Target, the flagellar protein FliT from Carnobacterium (possibly one domain of it): MTTDTEWAELRTNVLKNIMILMETWNGSPDEAVEIIAGNQENLDHLKAIEQKLSEDAAFQYTQAEKQLLTVIIPCQQQMMAAIRGEKLKLMNKMKQINQKNKVRDNYVSVERASVFIDKGV

Starting nanobody, numbered sequentially along the chain: QVQLVESGGGLVQAGGSLRLSCAASGSIPSANIYGWYRQAPGKERELVAAISSRGTIVYADSVKGRFTISRDNAKNTVYLQMNSLKPEDTAVYYCNFQYRTRYPGGTYVEDYWGKGTPVTVSS

The predicted pose of the binder on its target:
């Protein structure tokens, strides 16, 4: 079994992985979808780490981790806004031309990735 | 693949300074982040500082104001200027390098570590 200290070290590294993917976003909705999907494994790791940490350790980010989150959270908000804008644009286009089922399903899956941010950082 | 070589560690008296370097060799993608970690005897490895290709800089609270991370992209090298050193800074310092890469079906991060360079700060 991995100790709390080893799990906390892994948390910092996972947050760095998330940040480099998000801060290098080119601004397009298509790449935002790719990055959010690529971060799903990192979000799963964070969830597993938090389940293994003691309650106190799980709720106490270090100052370095808080600094990483100050970059991550605004990037995620902007990426989600770009995806929502593209979804609305495509839904309006599909109302005029065709059925809208396929596009909505893709963007619903991407929005699950925002659960990480709701932890109140 | 990327290889990392740290240098600049050694023995120094409290209050002194050291400058660590870490050179990355190989094909270096543009979306990347360097980090310095340290591991003191009997303790877990901790992040000391990081600097991304976008210029984002992070410091551990214990070193803020004393240490400065910088990078030279032409040399693929990251530096850690360590001033006002304390005995508590005694550790093996590791260079870490992460970069974004893509493959069919997604994007991910590669993660590389140096062998470490020891720093000893005497009283």
């Amino acid at each position: 079994m991995t100790t709390d200290t080893e799990w906390a070290e892994l948390r910092t590294n996972v947050l760095k992985n998330i940040m480099i993917l998000m801060e290098t976003w080119n601004g397009s909705p298509d790449e935002a979808v790719e990055i959010i999907a690529g971060n799903q494994e990192n979000l799963d790791h964070l969830k597993a780490i938090e389940q293994k940490l003691s309650e106190d350790a799980a709720f106490q980010y270090t100052q370095a981790e808080k600094q990483l989150l100050t970059v991550i959270i605004p990037c995620q908000q902007q990426m989600m806004a770009a995806i929502r804008g593209e979804k609305l644009k495509l839904m309006n286009k599909m109302k005029q031309i065709n059925q809208k089922n396929k596009v909505r399903d893709n963007y619903v899956s991407v929005e699950r990735a925002s659960v990480f941010i709701d932890k109140g950082v | 693949q990327v290889q990392l070589v740290e240098s600049g560690g050694g023995l120094v008296q409290a209050g002194g300074s050291l400058r660590l370097s870490c050179a990355a060799s190989g094909s270096i993608p543009s979306a990347n982040i360097y980090g310095w970690y340290r591991q003191a005897p009997g303790k877990e490895r901790e992040l000391v500082a990081a600097i991304s290709s976008r210029g984002t800089i992070v410091y551990a609270d214990s070193v803020k104001g004393r240490f400065t991370i910088s990078r030279d992209n032409a040399k693929n090298t990251v530096y850690l200027q360590m001033n006002s050193l304390k005995p508590e800074d005694t550790a093996v310092y590791y260079c870490n390098f992460q970069y974004r890469t893509r493959y069919p079906g997604g994007t991910y991060v590669e993660d590389y570590w140096g062998k470490g360079t020891p720093v000893t700060v005497s009283s």

All structures and changes in binding here come from computation, not measurement.

## Design 1: Tyr108Val

Tyr108, in the binder's CDR3, only grazes the target's Leu21. The Tyr108Val variant is predicted to bind more weakly than the reference (the best design so far, here the starting one) and is dropped. Valine makes no steady target contact, although the binder's Arg102 gains a salt bridge to target Glu31. These contacts do not clearly explain the decline.

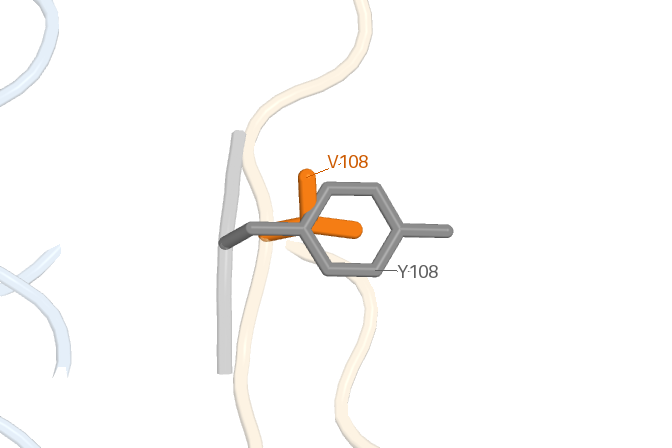
Tyr108Val, with the old side chain gray and the new one orange; target residues, blue in close-ups, are too distant to appear. In every panel, a dashed line is a polar contact in that particular model; some don't hold up in repeat predictions, and the text doesn't count them.

## Design 2: Val58Ile/Pro104Gly/Thr107Leu

Val58 in CDR2 rests against the target's Ala64, Gln67 and Leu68. In CDR3, Pro104 has no steady partner, and Thr107 meets target Glu34 and Ile35. With these substitutions the modelled complex strengthens, and this design becomes the reference.

Ile58 and Leu107 keep the same partners, and Gly104 stays out of contact. The larger hydrophobic side chains may fill their sites better, or glycine may relax the loop, but the contributions cannot be separated.

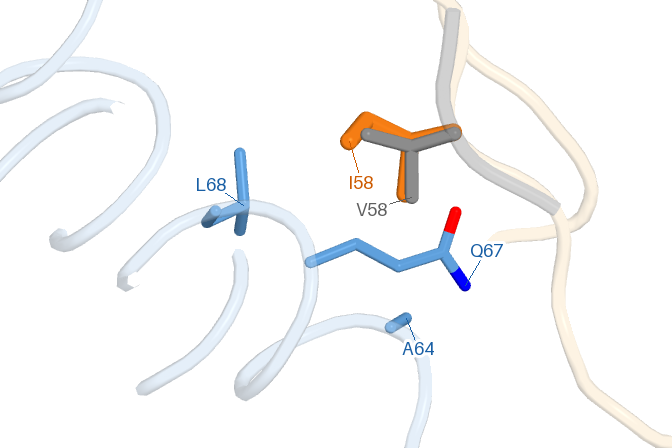
Val58Ile with target Ala64, Gln67 and Leu68.

## Design 3: Tyr108Pro

Tyr108 still makes only glancing contact with target Leu21. Predicted binding for Tyr108Pro is greatly weakened relative to the reference, so tyrosine stays. The variant cannot be placed reliably on the target. Proline restricts the backbone and lacks an amide hydrogen, so it may distort the stretch carrying the binder's Leu107 and Val109.

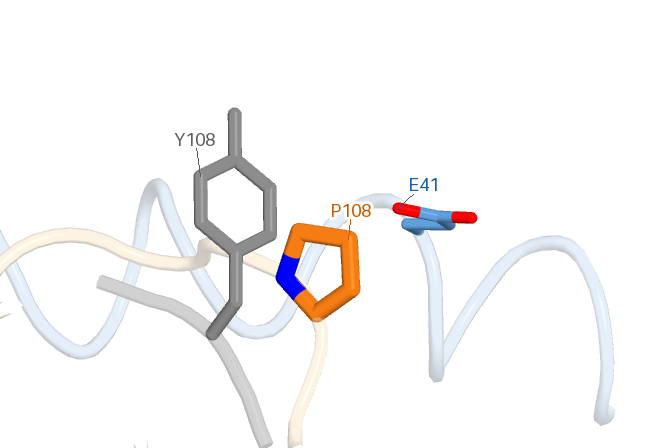
Tyr108Pro laid onto the reference's pose, with target Glu41.

## Design 4: Arg54Ile/Tyr59Phe/Arg100Asp

In CDR2, Arg54 lies against target Glu23 and hydrogen-bonds to its backbone, while the backbone of Tyr59 bonds to target Gln67. Arg100 in CDR3 touches the target's Leu21, hydrogen-bonds to Thr24 and forms a salt bridge with Glu31. With Arg54Ile/Tyr59Phe/Arg100Asp, the binder is expected to hold the target far less firmly, and none of the substitutions is kept.

No dependable binding arrangement emerges. Asp100 would put a negative charge near the target's Glu31 and hydrophobic Leu21, which makes it a plausible cause, but it is not tested alone.

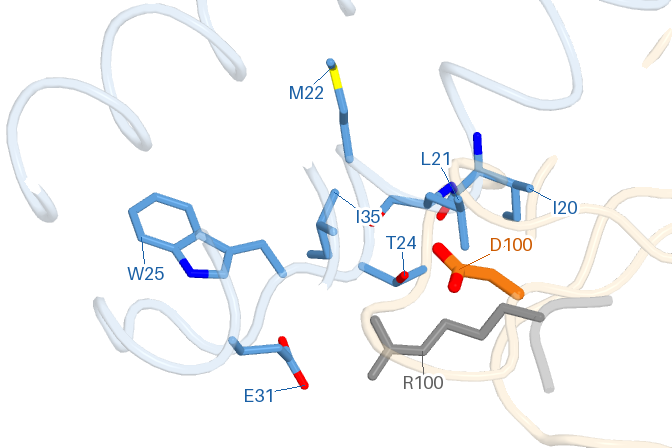
Arg100Asp laid onto the reference's pose, with target Ile20, Leu21, Thr24, Glu31 and Ile35 among the residues drawn.

## Design 5: Val109Ile

Val109 in CDR3 sits against the target's Asn17, Ile20 and Leu21. By the model's reckoning, the Val109Ile variant is a stronger binder than the reference, and it takes over that role. Isoleucine has the same partners. It retains valine's branched shape and adds a carbon, probably covering this largely hydrophobic helix face more completely.

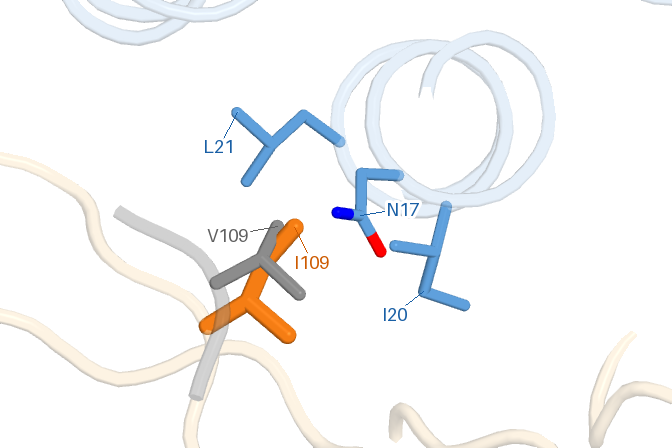
Val109Ile with target Asn17, Ile20 and Leu21.

## Design 6: Arg100Val

Arg100 lies along the target's Leu21 and Thr24, hydrogen-bonds to the side chain and backbone of Thr24, and pairs with Glu31. Relative to the reference, Arg100Val makes the predicted interaction stronger, and it is carried forward.

Valine gives up the polar bonds but touches target Ile20 as well as Leu21 and Thr24. The binder's Leu107 now reaches target Leu21, and its Arg54 gains a hydrogen bond to the backbone of target Trp25. A compact nonpolar residue seems to suit this patch better than a long charged one, which is costly to immobilize and strip of water.

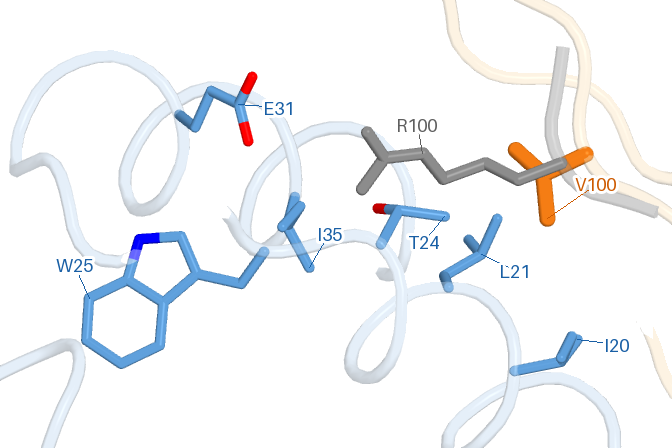
Arg100Val with target Ile20, Leu21, Thr24, Trp25, Glu31 and Ile35.

## Design 7: Tyr103Arg

Tyr103 in CDR3 has no lasting contact with the target. The Tyr103Arg variant and the reference are predicted to bind about the same, so the reference stands. Arginine finds no partner either, suggesting that its charge is too far from the interface to matter.

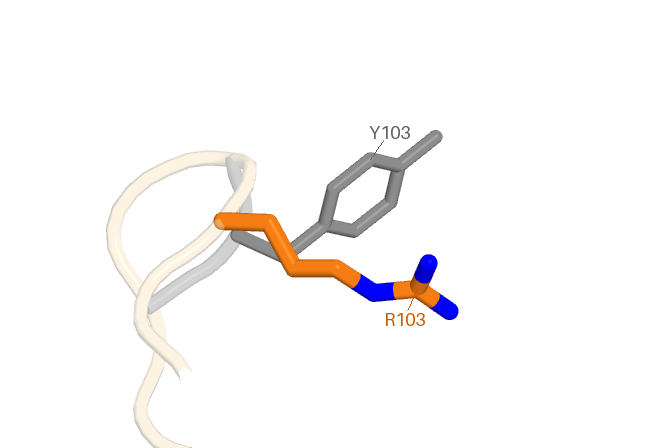
Tyr103Arg, with no target residue close enough to draw.

## Design 8: Tyr108Val

In the current reference, Tyr108 of CDR3 has no steady target contact. With Tyr108Val, the modelled complex stays about as stable as before, and the substitution is not adopted. Valine also stays clear of the target. It was unfavorable in the starting design, where tyrosine brushed target Leu21, so its effect apparently depends on the surrounding residues.

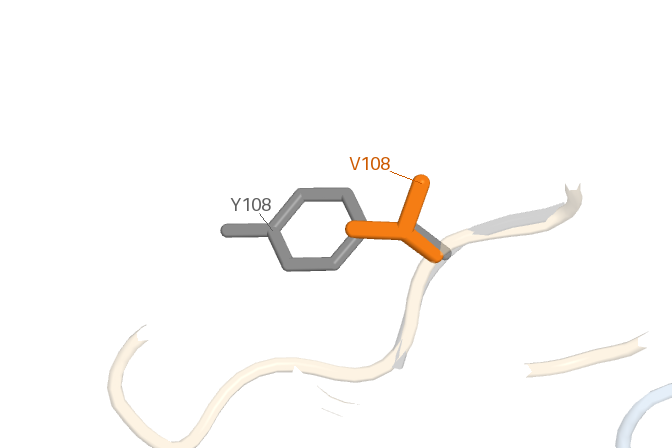
Tyr108Val, with no target residue within drawing range.

## Design 9: Ala50Ser

Ala50 in CDR2 lightly touches the target's Lys16. For Ala50Ser, computed binding is weakened relative to the reference, and alanine is retained. Serine makes the same faint contact, so the contacts offer no explanation. Its hydroxyl may be partly buried without a hydrogen-bond partner.

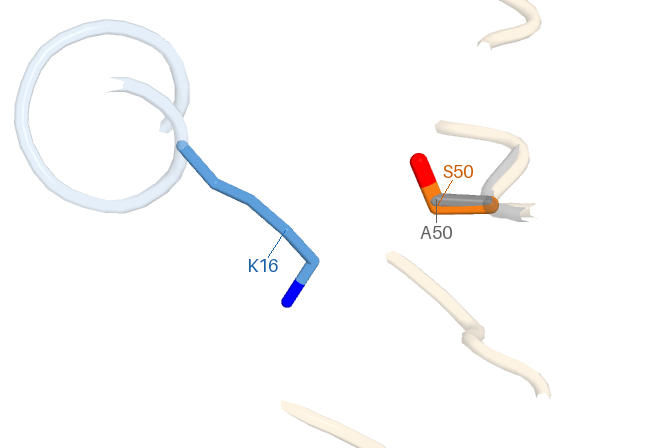
Ala50Ser with target Lys16.

## Design 10: Gly106Arg

Gly106 in CDR3 does not steadily engage the target. With Gly106Arg, the binder is expected to hold the target about as firmly, and the reference is unchanged. Arginine makes no steady contact and probably faces solvent. The backbone hydrogen bond from the binder's Tyr59 to target Gln67 disappears at no evident cost.

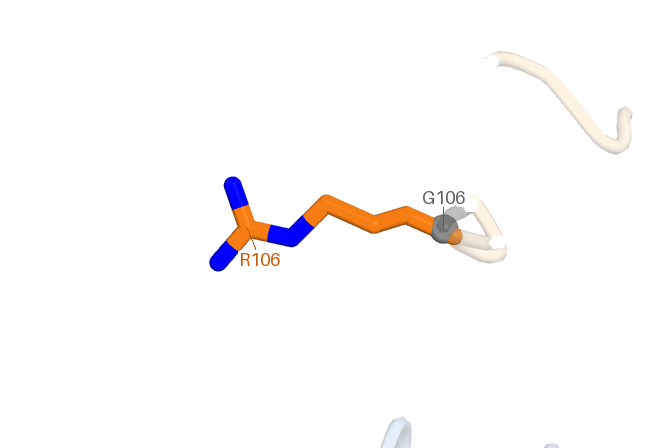
Gly106Arg, with no target residue near enough to show.

## Design 11: Ala31Ile

Ala31 in CDR1 rests on the target's Thr24. According to the model, the Ala31Ile variant is about as good a binder as the reference, which stays in place. Isoleucine reaches target Glu23 as well as Thr24. Extra hydrocarbon against these polar residues probably buries little useful surface.

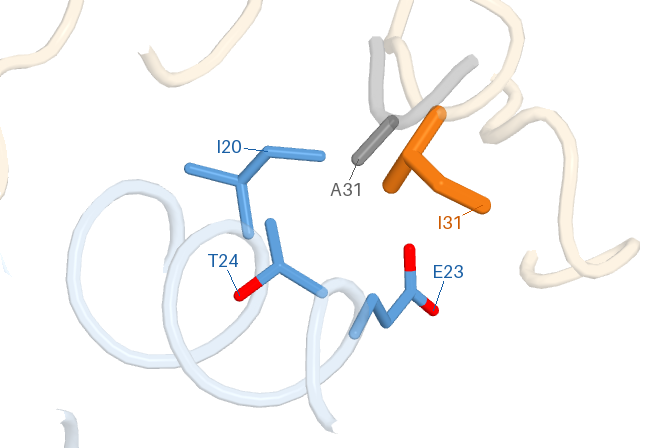
Ala31Ile with target Ile20, Glu23 and Thr24.

## Design 12: Arg54Lys

Arg54 in CDR2 leans on target Glu23 and hydrogen-bonds to the backbones of Glu23 and Trp25. Relative to the reference, Arg54Lys makes the predicted interaction neither clearly stronger nor weaker, and arginine stays. Lysine still lies against target Glu23 but loses the hydrogen bonds. They may add little, with a long, positive side chain beside the acid being enough.

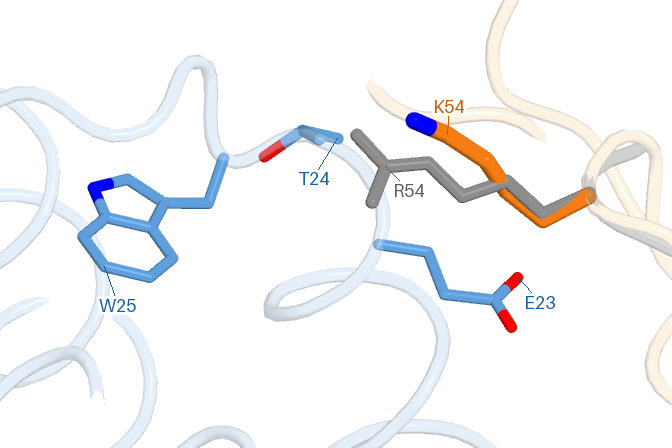
Arg54Lys with target Glu23, Thr24 and Trp25.

## Design 13: Gln98Glu/Arg102Lys/Ile109Phe

These substitutions all fall in CDR3. Gln98 hydrogen-bonds to the target's Lys16 and Asn17, Arg102 forms salt bridges with Glu31 and Glu34, and Ile109 covers Asn17, Ile20 and Leu21. The variant is predicted to bind far more weakly than the reference and is discarded.

Glu98 pairs with target Lys16 and touches Ile20, but loses the bond to Asn17. Lys102 bridges only to target Glu34. Phe109 keeps only target Asn17, and the binder's Val100 loses target Thr24. The rigid ring may fit the hydrophobic patch poorly, though any of the substitutions could contribute.

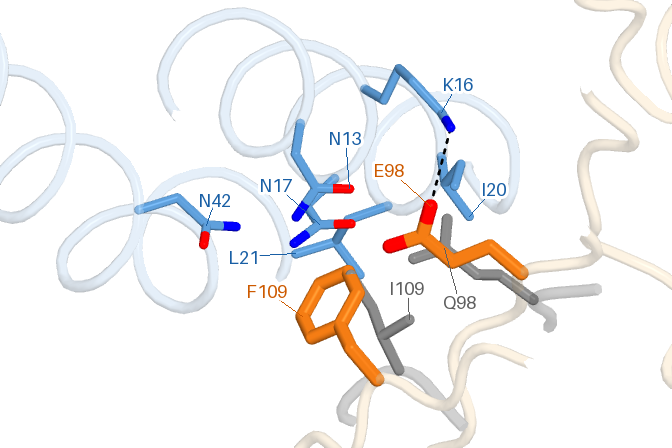
Ile109Phe and Gln98Glu, with target Lys16, Asn17, Ile20 and Leu21 among the residues drawn.

## Design 14: Tyr59Asn

Tyr59 in CDR2 hydrogen-bonds through its backbone to target Gln67. With Tyr59Asn, the computed complex holds together about as well as before, and the reference is kept. Asparagine makes the same backbone bond, which likely explains why the side chain matters little.

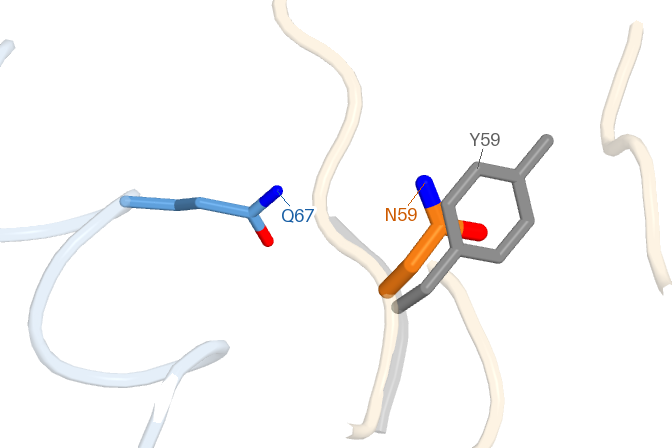
Tyr59Asn with target Gln67.

## Design 15: Ala31Ile/Gln98Leu/Leu107Asn

Ala31 in CDR1 touches target Thr24. In CDR3, Gln98 bonds to the target's Lys16 and Asn17, and Leu107 spans Leu21, Glu34 and Ile35. Predicted binding for this combination is greatly weakened relative to the reference, and it is set aside.

Ile31 again adds contact with target Glu23. Leu98 touches the target's Lys16 and Ile20 without hydrogen bonds, Asn107 retains only target Leu21, and the framework's Tyr37 shifts from target Asn13 to Lys16. Since Ala31Ile alone is about neutral, suspicion falls on the CDR3 pair, which puts a nonpolar residue at a polar site and a polar one at a largely hydrophobic site.

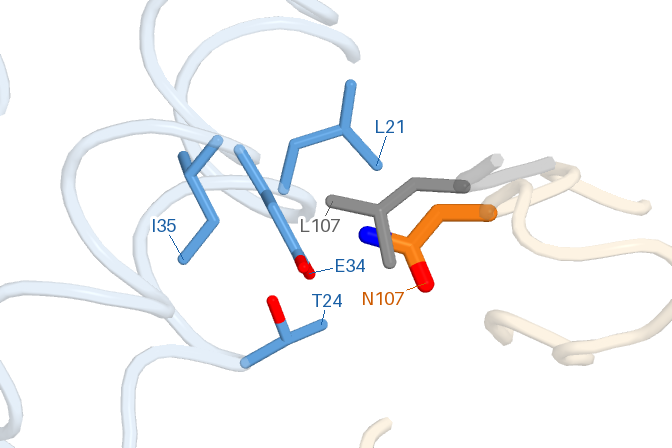
Leu107Asn with target Leu21, Thr24, Glu34 and Ile35.

## Design 16: Ser52Asn

Ser52 in CDR2 hydrogen-bonds to the target's Glu23. With Ser52Asn, the binder is expected to hold the target less firmly, so serine remains. Asparagine touches target Glu23 without bonding to it, as the binder's Ala31 now also does. The binder's Thr56 loses both its hydrogen bond to target Glu23 and its contact with Met19. The larger amide probably disrupts an arrangement suited to small hydroxyl side chains.

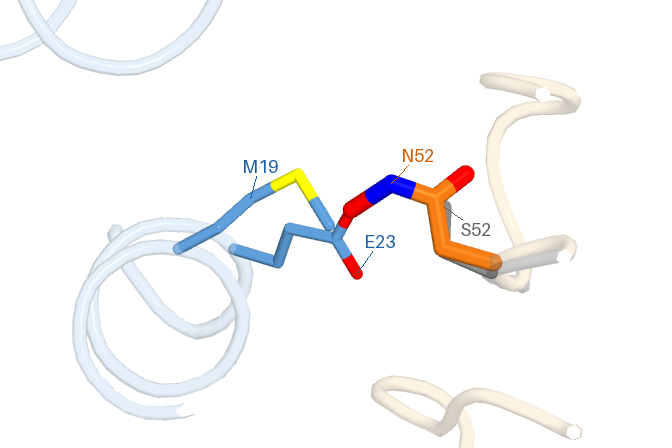
Ser52Asn with target Met19 and Glu23.

## What the predictions favor

The best overall is design 6, which carries Val58Ile/Arg100Val/Pro104Gly/Thr107Leu/Val109Ile and is predicted to bind far better than the starting nanobody.

Final sequence: QVQLVESGGGLVQAGGSLRLSCAASGSIPSANIYGWYRQAPGKERELVAAISSRGTIIYADSVKGRFTISRDNAKNTVYLQMNSLKPEDTAVYYCNFQYVTRYGGGLYIEDYWGKGTPVTVSS

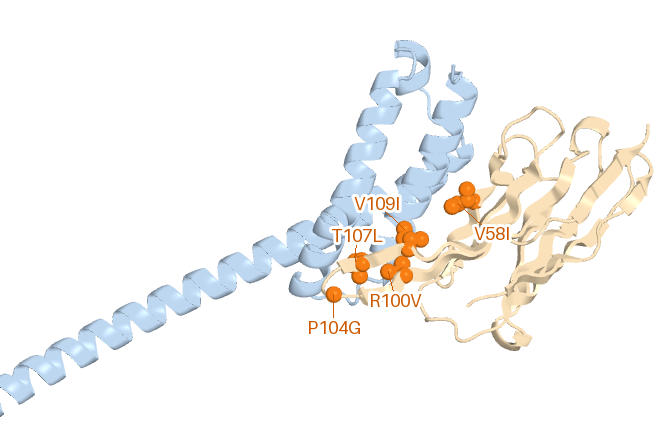
The final complex, with the target pale blue, the binder pale orange and side chains that differ from the start as orange spheres.

The predictions favor aliphatic CDR3 side chains over the target's Ile20, Leu21 and Ile35. Val100 and Ile109 each help on their own. Leu107 joins that patch and Ile58 covers target Ala64 and Leu68, though their benefit is seen only together with Gly104.

Around this core, the favored design has polar partners for polar target residues: Ser52 and Thr56 for Glu23, Tyr37 for Asn13, Asn96 for Lys16, Gln98 for Lys16 and Asn17, and Arg102 for Glu31 and Glu34. Of these binder positions, only 52 is tested alone. The tested substitutions at binder positions 31, 103 and 106 make little predicted difference, as do Lys54 and Asn59.

In the binder, the predictions argue against Pro108, Ser50 and Asn52. They also cast doubt on Asp100, Glu98, Leu98, Lys102, Asn107 and Phe109, although these appear only in combinations.